# Fitting a nanobody to a HicA family toxin

This site poses a problem of mixed chemistry: charged side chains sit among small nonpolar ones on a helical face, beside a strand with exposed backbone. A binder must cover the nonpolar surface without stranding the polar groups. The target is a type II toxin-antitoxin system HicA family toxin from Pleosporales, possibly just one domain of it.

Target: MKVNKRSYGTLRAMFPNTPEERRKEVDWDVFVAALGEAGFAARSGGGSMVSFKERAGTGTIIFHKPHPTPKIDPIMLQSMGKRMNKWFRWHRGVFAVVEKGDLD

Starting nanobody: EVQLVESGGGLVQPGGSLRLSCTTSTSVFSLFSVGWYRQAPGKQRELVASIYEGGFTLYADSMKGRFTISRDNARNTVFLEMNNLTTEDTAVYYCNALRFDDDDNLKKYWGQGTQVTVSS

Folding the sequences together gives this model.
């Protein structure tokens, strides 16, 4: 699946291969945008709950916005990656960066 | 620094429609996201809708598809179309923007708010 460069970096950090990726902290809004790029529609259910539904499928997954600081620490991000692997078969290799020609 | 100016609030009857505008001091494309929050008296500020770079949108479930966020890059403006309004929609509506600074830190900006009152 093709995503912009920022989302690519965020999504690959869910399945880290480098020391930099393994320690990456991600802002909640950056994560929400990355899942949007990856084909999920999001709805806020109130409180900390946000549901993400596949636009081209039937799957739904719920993540909780971190508090008090809206940042996802590296351990949480990798745990989210395991859930995306289990339910949606995501892995590091499914992502690609959108090229200029792809936008035409 | 990013400045945000809301407009389009006012008094409207139940069942009515209203369009809020948020004009930004910089290009909307330079912003990671622009969104709308609202706060009714005695309640916490809650997300209404956000639009992110690339056009992805996030809506609160409580809006039940009555609200639409959109952007007009030529006018540096983000809109919230609100339809089928009820008294429960009465609140101050705030524009919010997120922008990465030169150090890749995400900075948050708020407008002053615009009052929406739904009353017969």
């Amino acid at each position: 699946m093709k995503v912009n460069k920022r989302s690519y970096g965020t999504l690959r950090a869910m399945f880290p291969n480098t020391p930099e990726e393994r320690r990456k902290e991600v802002d909640w809004d950056v994560f929400v945008a990355a899942l949007g790029e990856a084909g999920f529609a999001a709805r806020s259910g109130g409180g900390s709950m946000v549901s993400f539904k596949e636009r081209a499928g039937t799957g739904t997954i719920i993540f909780h916005k971190p508090h008090p600081t809206p940042k996802i620490d590296p351990i949480m991000l990798q745990s989210m990656g395991k859930r995306m692997n289990k339910w949606f078969r995501w892995h590091r290799g499914v992502f690609a960066v959108v090229e200029k020609g792809d936008l035409d | 620094e990013v400045q945000l100016v809301e407009s389009g609030g006012g008094l409207v009857q139940p069942g009515g429609s209203l369009r809020l505008s948020c004009t930004t001091s910089t290009s909307v494309f330079s912003l990671f996201s622009v969104g709308w929050y609202r706060q009714a008296p005695g309640k916490q500020r809650e997300l209404v809708a956000s639009i992110y770079e690339g056009g992805f949108t996030l809506y609160a479930d409580s809006m039940k598809g009555r609200f639409t966020i959109s952007r007009d890059n030529a006018r540096n403006t983000v809109f919230l179309e609100m339809n089928n309004l009820t008294t429960e929609d009465t609140a101050v509506y705030y524009c919010n923007a997120l922008r990465f600074d030169d150090d890749d830190n995400l900075k948050k900006y708020w407008g002053q708010g615009t009052q929406v009152t739904v009353s017969s």

All structures and binding outcomes here are computed, and none has been measured. Numbering is sequential along each chain. Each mutant is built on the running best and compared with it, and substitutions always refer to the binder.

## CDR2 and the target strand

What does L58F do in CDR2?

Result: It is predicted to diminish binding sharply. Leu58 lies against target Ala42 and Arg43, whereas the mutant has no reliable pose. The ring may be too bulky here.

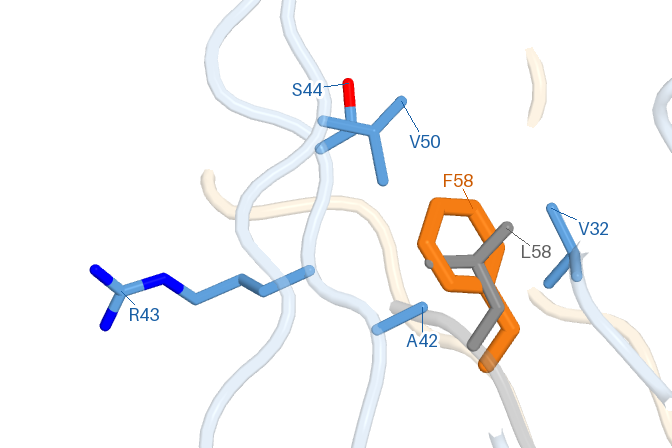
L58F near target Ala42, Arg43 and Ser44, with the old side chain gray, the new one orange and target residues blue. Here and below, any dashes link polar atoms that lie close in one sampled model; the text goes by what most predictions agree on, which may be fewer bonds.

How does Y59D fare next door?

Result: It ranks better and becomes the running best. Tyr59 and Asp59 both hydrogen-bond to target Ser44, backbone to backbone, so the contacts leave the gain unexplained.

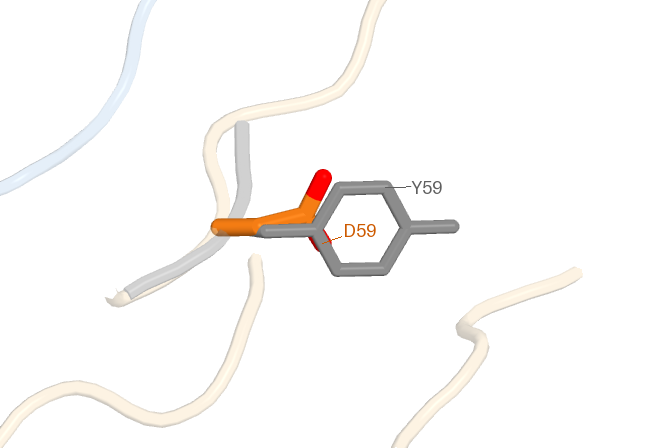
Y59D, with no target residue close enough to draw.

## CDR3, CDR1 and the helical face

What follows from adding a hydroxyl in CDR3 with F100Y?

Result: The mutant ranks far worse. Phe100 rests on target Arg6, but with tyrosine the complex cannot be placed confidently. The hydroxyl may lack room or a partner.

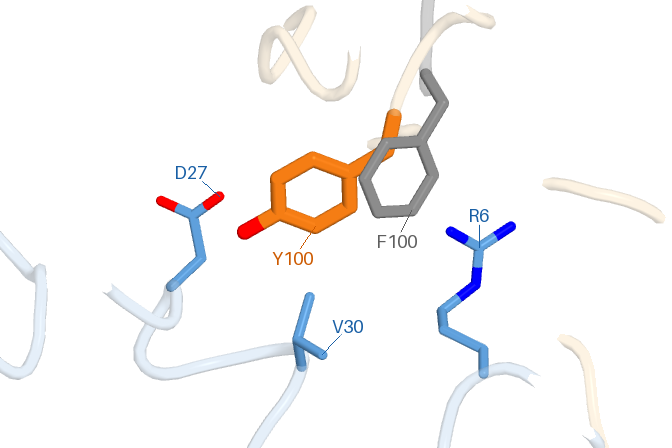
F100Y laid onto the earlier pose, near target Arg6, Asp27 and Val30.

What about shortening a CDR3 side chain with L98A?

Result: Predicted binding is greatly diminished. Leu98 packs against target Asp29, and the mutant yields no dependable pose. Alanine is probably too short to supply that packing.

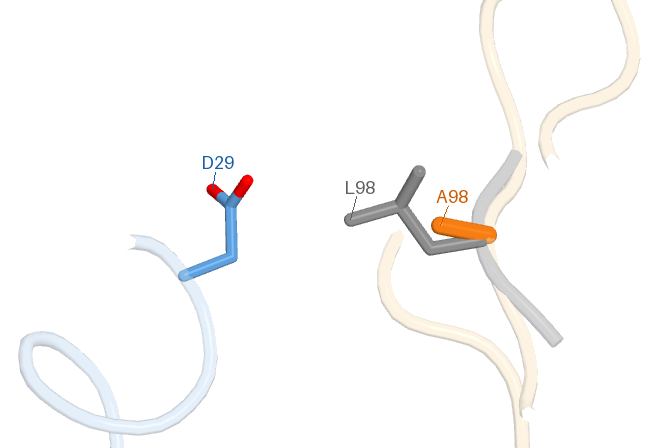
L98A laid onto the earlier pose, beside target Asp29.

How does L106Y, further along CDR3, compare?

Result: It ranks much worse. Leu106 contacts target Asp27 in a loop. Tyr106 keeps that contact, adds a hydrogen bond to it and reaches target Lys71, while binder Lys108 gains a salt bridge to target Asp29. These additions do not explain the loss, but they show that more contacts need not mean a better design.

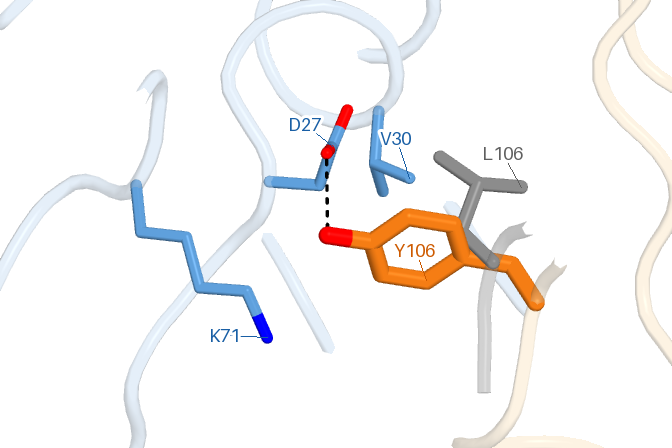
L106Y with target Asp27, Val30 and Lys71.

What does F32L do in CDR1?

Result: It is predicted to boost binding and is carried forward. Phe32 touches target Arg6, Asp29, Val30 and Ala33; Leu32 keeps only Asp29 and Val30. Binder Glu53 gains a hydrogen bond to target Asn4, and binder Asp59 a backbone bond to target Ala42. The smaller side chain may let the surfaces settle together more comfortably.

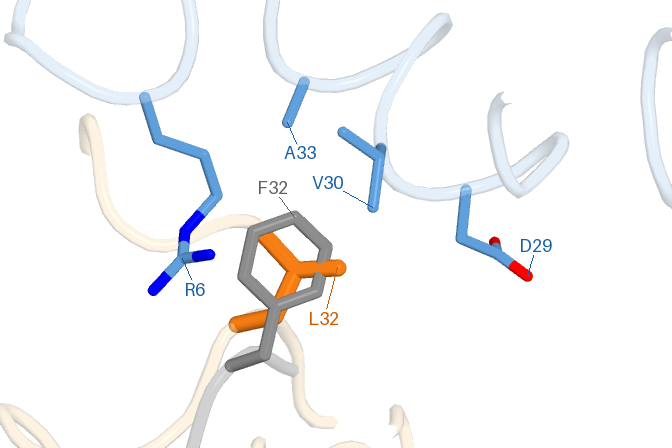
F32L with target Arg6, Asp29, Val30 and Ala33.

## Backbone pairing along the strand

What happens when L58I moves a branch point?

Result: The mutant ranks worse. Leu58 now spans target Ala42, Arg43 and Ser44. Ile58 misses Ser44, and binder Asp59 loses its backbone bond to Ala42. Branching close to the main chain may disturb the pairing.

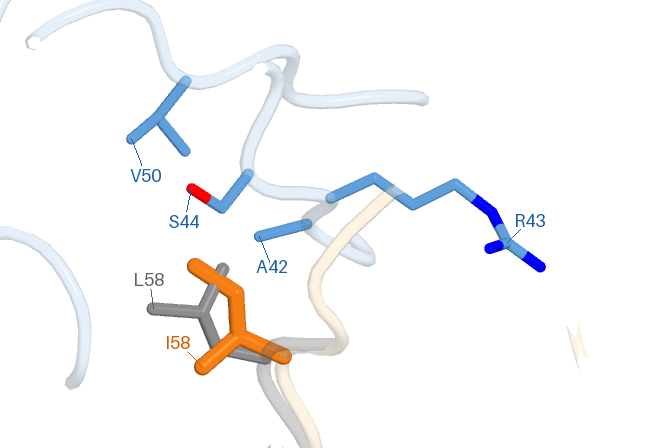
L58I with target Ala42, Arg43, Ser44 and Val50.

How does D59A+F100S fare across CDR2 and CDR3?

Result: The pair is predicted to diminish binding. Ala59 keeps the backbone bond to target Ser44 but not the one to Ala42. Ser100 still touches target Arg6 but loses Phe100's contact with Val30. Either loss could matter, and their effects cannot be separated.

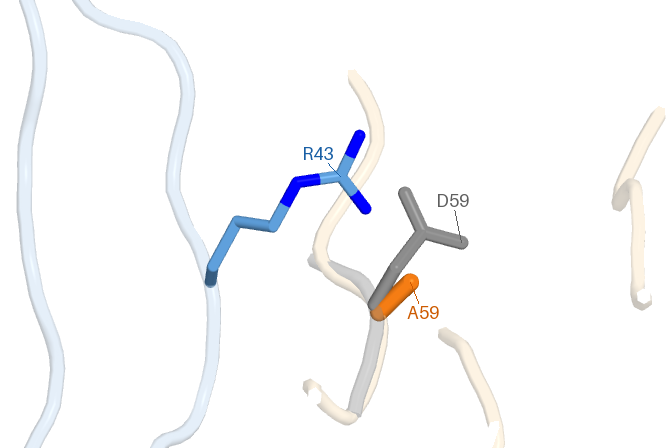
The D59A substitution with target Arg43.

What does removing a charge with D59N do?

Result: The ranking is about the same, so Asp59 stays. Asn59 retains the backbone bond to target Ser44 and drops the one to Ala42. Neither that bond nor the negative charge appears essential.

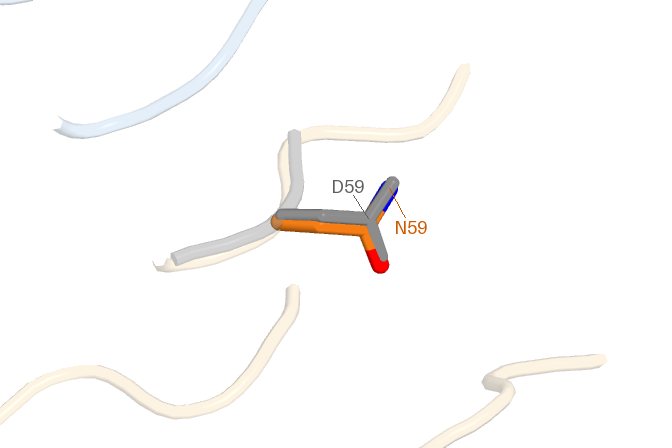
D59N, with no target residue within drawing range.

## The helix and its borders

What comes of F56S+K108Y, in CDR2 and CDR3?

Result: Together they are predicted to boost binding, giving a new running best. Phe56 covers target Val32, Ala33 and Gly36, while Ser56 touches only Gly36. Lys108 has no stable contact, and Tyr108 just grazes target Asp29 and Pro70. Less bulk against the helix might help, but neither substitution is isolated.

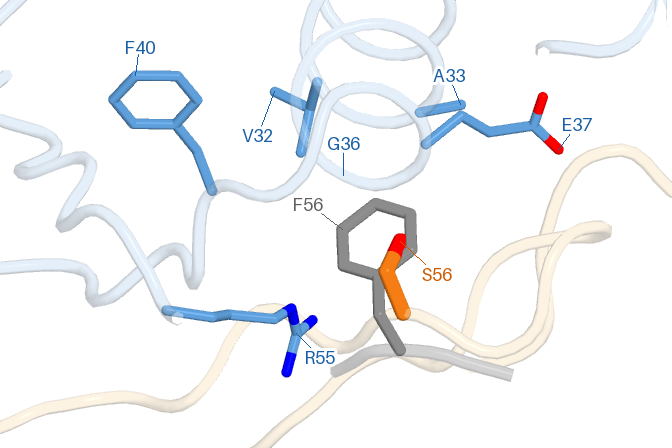
The F56S substitution near target Val32, Ala33 and Gly36.

How does Y108H compare?

Result: Predicted binding is essentially unchanged, and Tyr108 is retained. His108 gives up the light touch on target Asp29 and Pro70, suggesting that it contributes little.

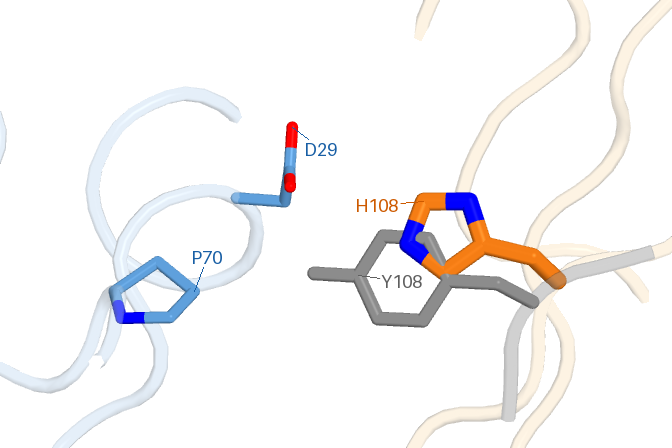
Y108H with target Asp29 and Pro70.

What does the larger ring of Y52W do in CDR2?

Result: This mutant ranks far worse and has no trustworthy pose. Tyr52 hydrogen-bonds to target Asp29 and packs against it, Val32 and Ala33. Tryptophan lacks the hydroxyl and is wider, so it plausibly spoils both roles.

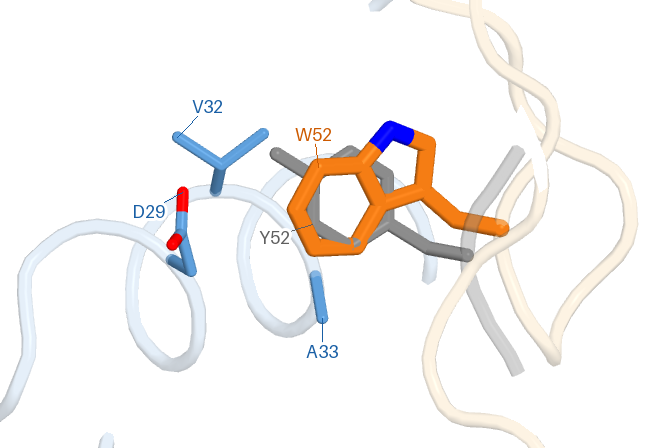
Y52W with target Asp29, Val32 and Ala33.

How does S56F+L106I perform?

Result: It is predicted to diminish binding greatly. Phe56 regains target Val32 and Ala33 alongside Gly36, and Ile106 touches target Asp27 as leucine does. The outcome fits a preference for a small residue at binder position 56, although isoleucine's shape could also be responsible.

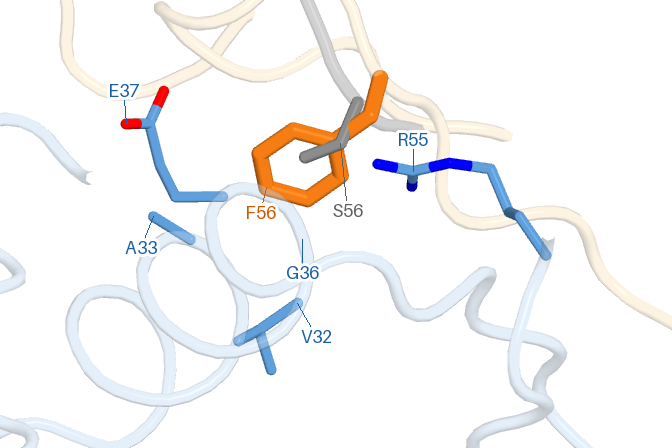
The S56F substitution near target Val32, Ala33 and Gly36.

## The strand and nearby packing

What does L58F do in this background?

Result: It again ranks much worse. This time there is a pose, in which Phe58 keeps leucine's contacts with target Ala42, Arg43 and Ser44 and adds Val32 and Val50. The extra reach may reflect crowding more than a good fit.

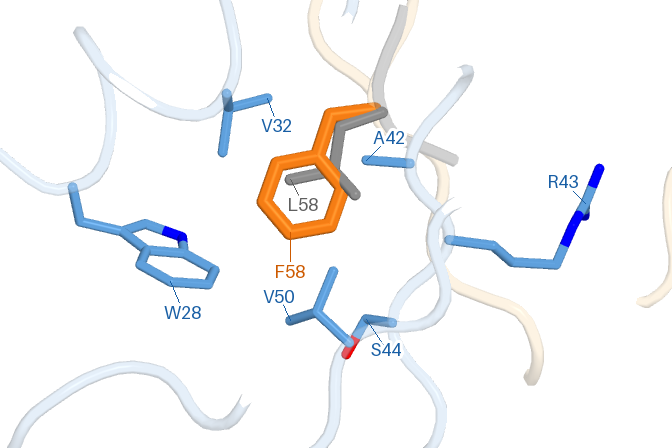
L58F with target Val32, Ala42, Arg43, Ser44 and Val50.

What about D59Y+L98H?

Result: Predicted binding is sharply diminished, with no convincing pose. In the running best, Asp59 pairs with the target strand and Leu98 packs on target Asp29. The starting design docks with Tyr59, which casts suspicion on His98, but the pair cannot settle the matter.

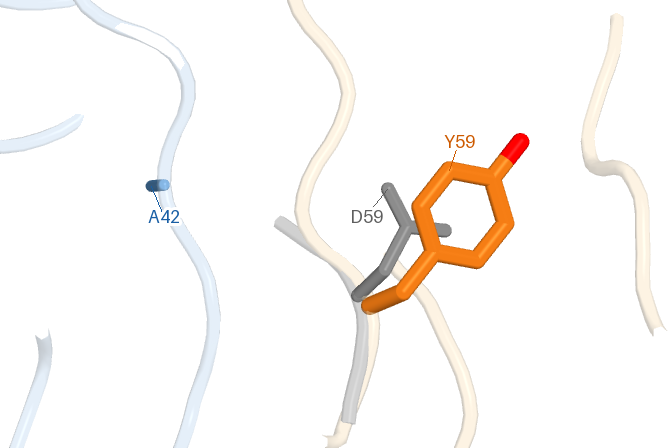
The D59Y substitution laid onto the earlier pose, near target Ala42.

How does the polar substitution L58N fare?

Result: It ranks about level, and Leu58 remains. Asn58 still packs on target Ala42, loses Arg43 and forms hydrogen bonds to Ser44, including its backbone. Asparagine resembles leucine in outline, so size and shape seem to matter more here than hydrophobicity.

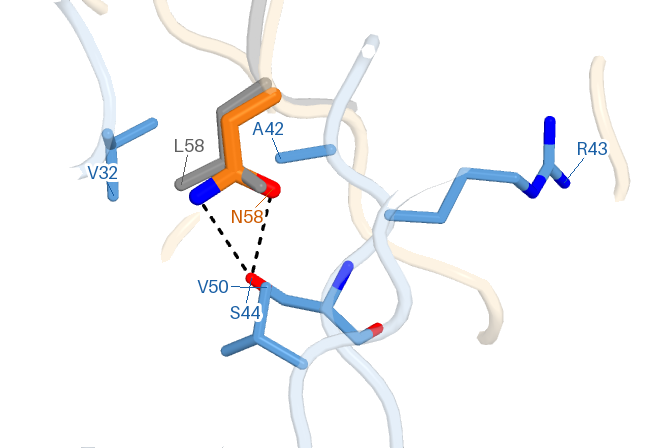
L58N with target Ala42, Arg43 and Ser44.

## Around target Asp29 and Arg6

What is the effect of Y52H+S56E in CDR2?

Result: The combination ranks far worse, and its placement is uncertain. His52 may be too short to reproduce tyrosine's bond to target Asp29. Glu56 puts a longer, charged side chain where serine meets target Gly36, next to acidic Glu37. Either could be at fault.

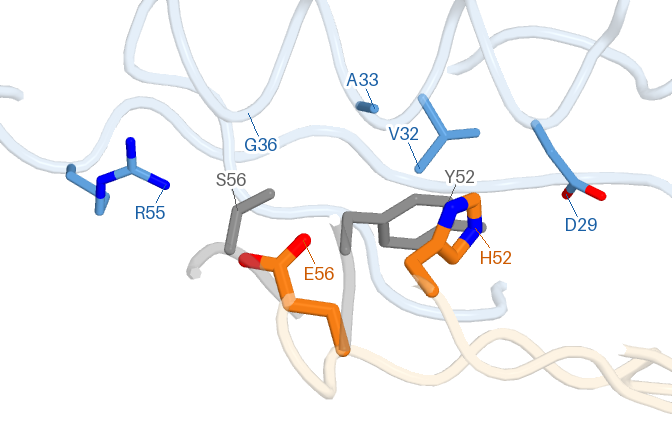
Y52H+S56E near target Asp29, Val32, Ala33 and Gly36.

How does E53Y+T57I, in the same loop, compare?

Result: It is predicted to diminish binding substantially. Glu53 hydrogen-bonds to target Asn4 and forms a salt bridge with Arg6; Tyr53 loses both and rests on target Glu37. Ile57, like threonine, only skims the strand, and binder Asp59 loses its bond to target Ala42. The lost polar contacts are a plausible cause, though not an isolated one.

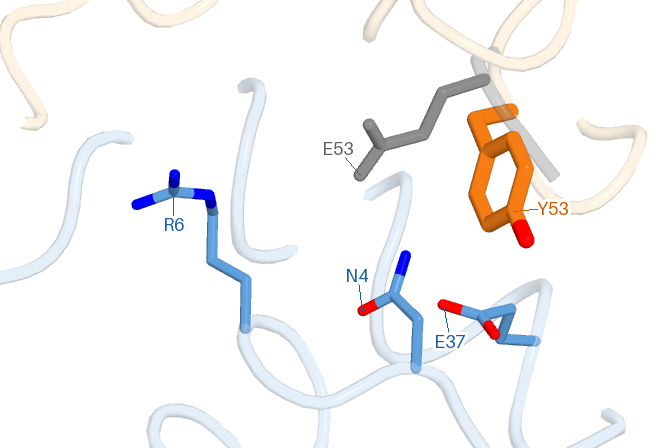
The E53Y substitution with target Asn4, Arg6 and Glu37.

What does F100H do in CDR3?

Result: The ranking barely moves, so Phe100 is kept. His100 loses target Val30 but still packs on target Arg6 and adds a hydrogen bond to it. That arginine's salt bridge shifts from binder Glu53 to Asp104. These exchanges may roughly cancel.

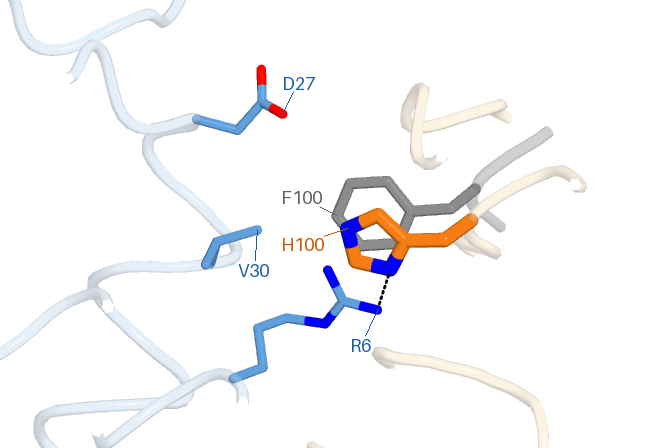
F100H with target Arg6, Asp27 and Val30.

## What this target wants

The overall best carries F32L+F56S+Y59D+K108Y. It ranks far better than the starting nanobody, and its predicted interface is confident.

Final nanobody: EVQLVESGGGLVQPGGSLRLSCTTSTSVFSLLSVGWYRQAPGKQRELVASIYEGGSTLDADSMKGRFTISRDNARNTVFLEMNNLTTEDTAVYYCNALRFDDDDNLKYYWGQGTQVTVSS

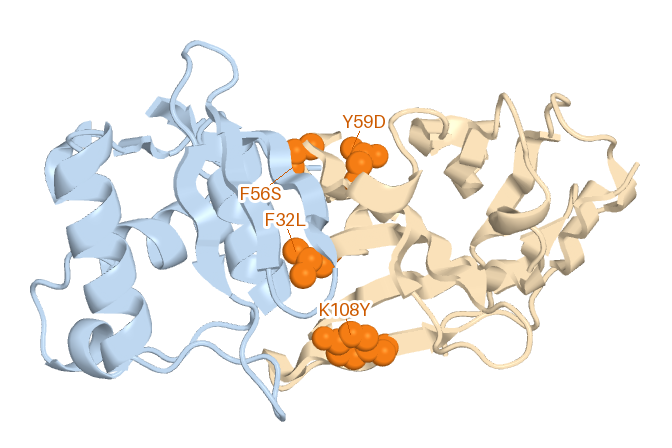
The final complex, with the target pale blue, the binder pale orange and side chains that differ from the start as orange spheres.

On the helix, the predictions favor binder Tyr52 hydrogen-bonding to target Asp29, with Leu32 and Leu98 packing around that same residue. Leucine also suits binder position 106, against target Asp27. A small residue at 56, facing target Gly36, looks preferable, although that evidence comes only from paired substitutions.

At target Arg6, they favor phenylalanine or histidine at binder position 100 and an acidic partner nearby, supplied by Glu53 in the final design.

Along the strand, they favor leucine or asparagine at binder position 58 and aspartate or asparagine at 59. Binder Asp59 and framework Asp61 pair with the target backbone, and Asp61 also forms a salt bridge with target Arg43.

The predictions argue against tryptophan at binder position 52, phenylalanine or isoleucine at 58, alanine at 98, and tyrosine at 100 or 106. Overall, they favor side chains that fit the available space over larger ones that simply touch more of the target.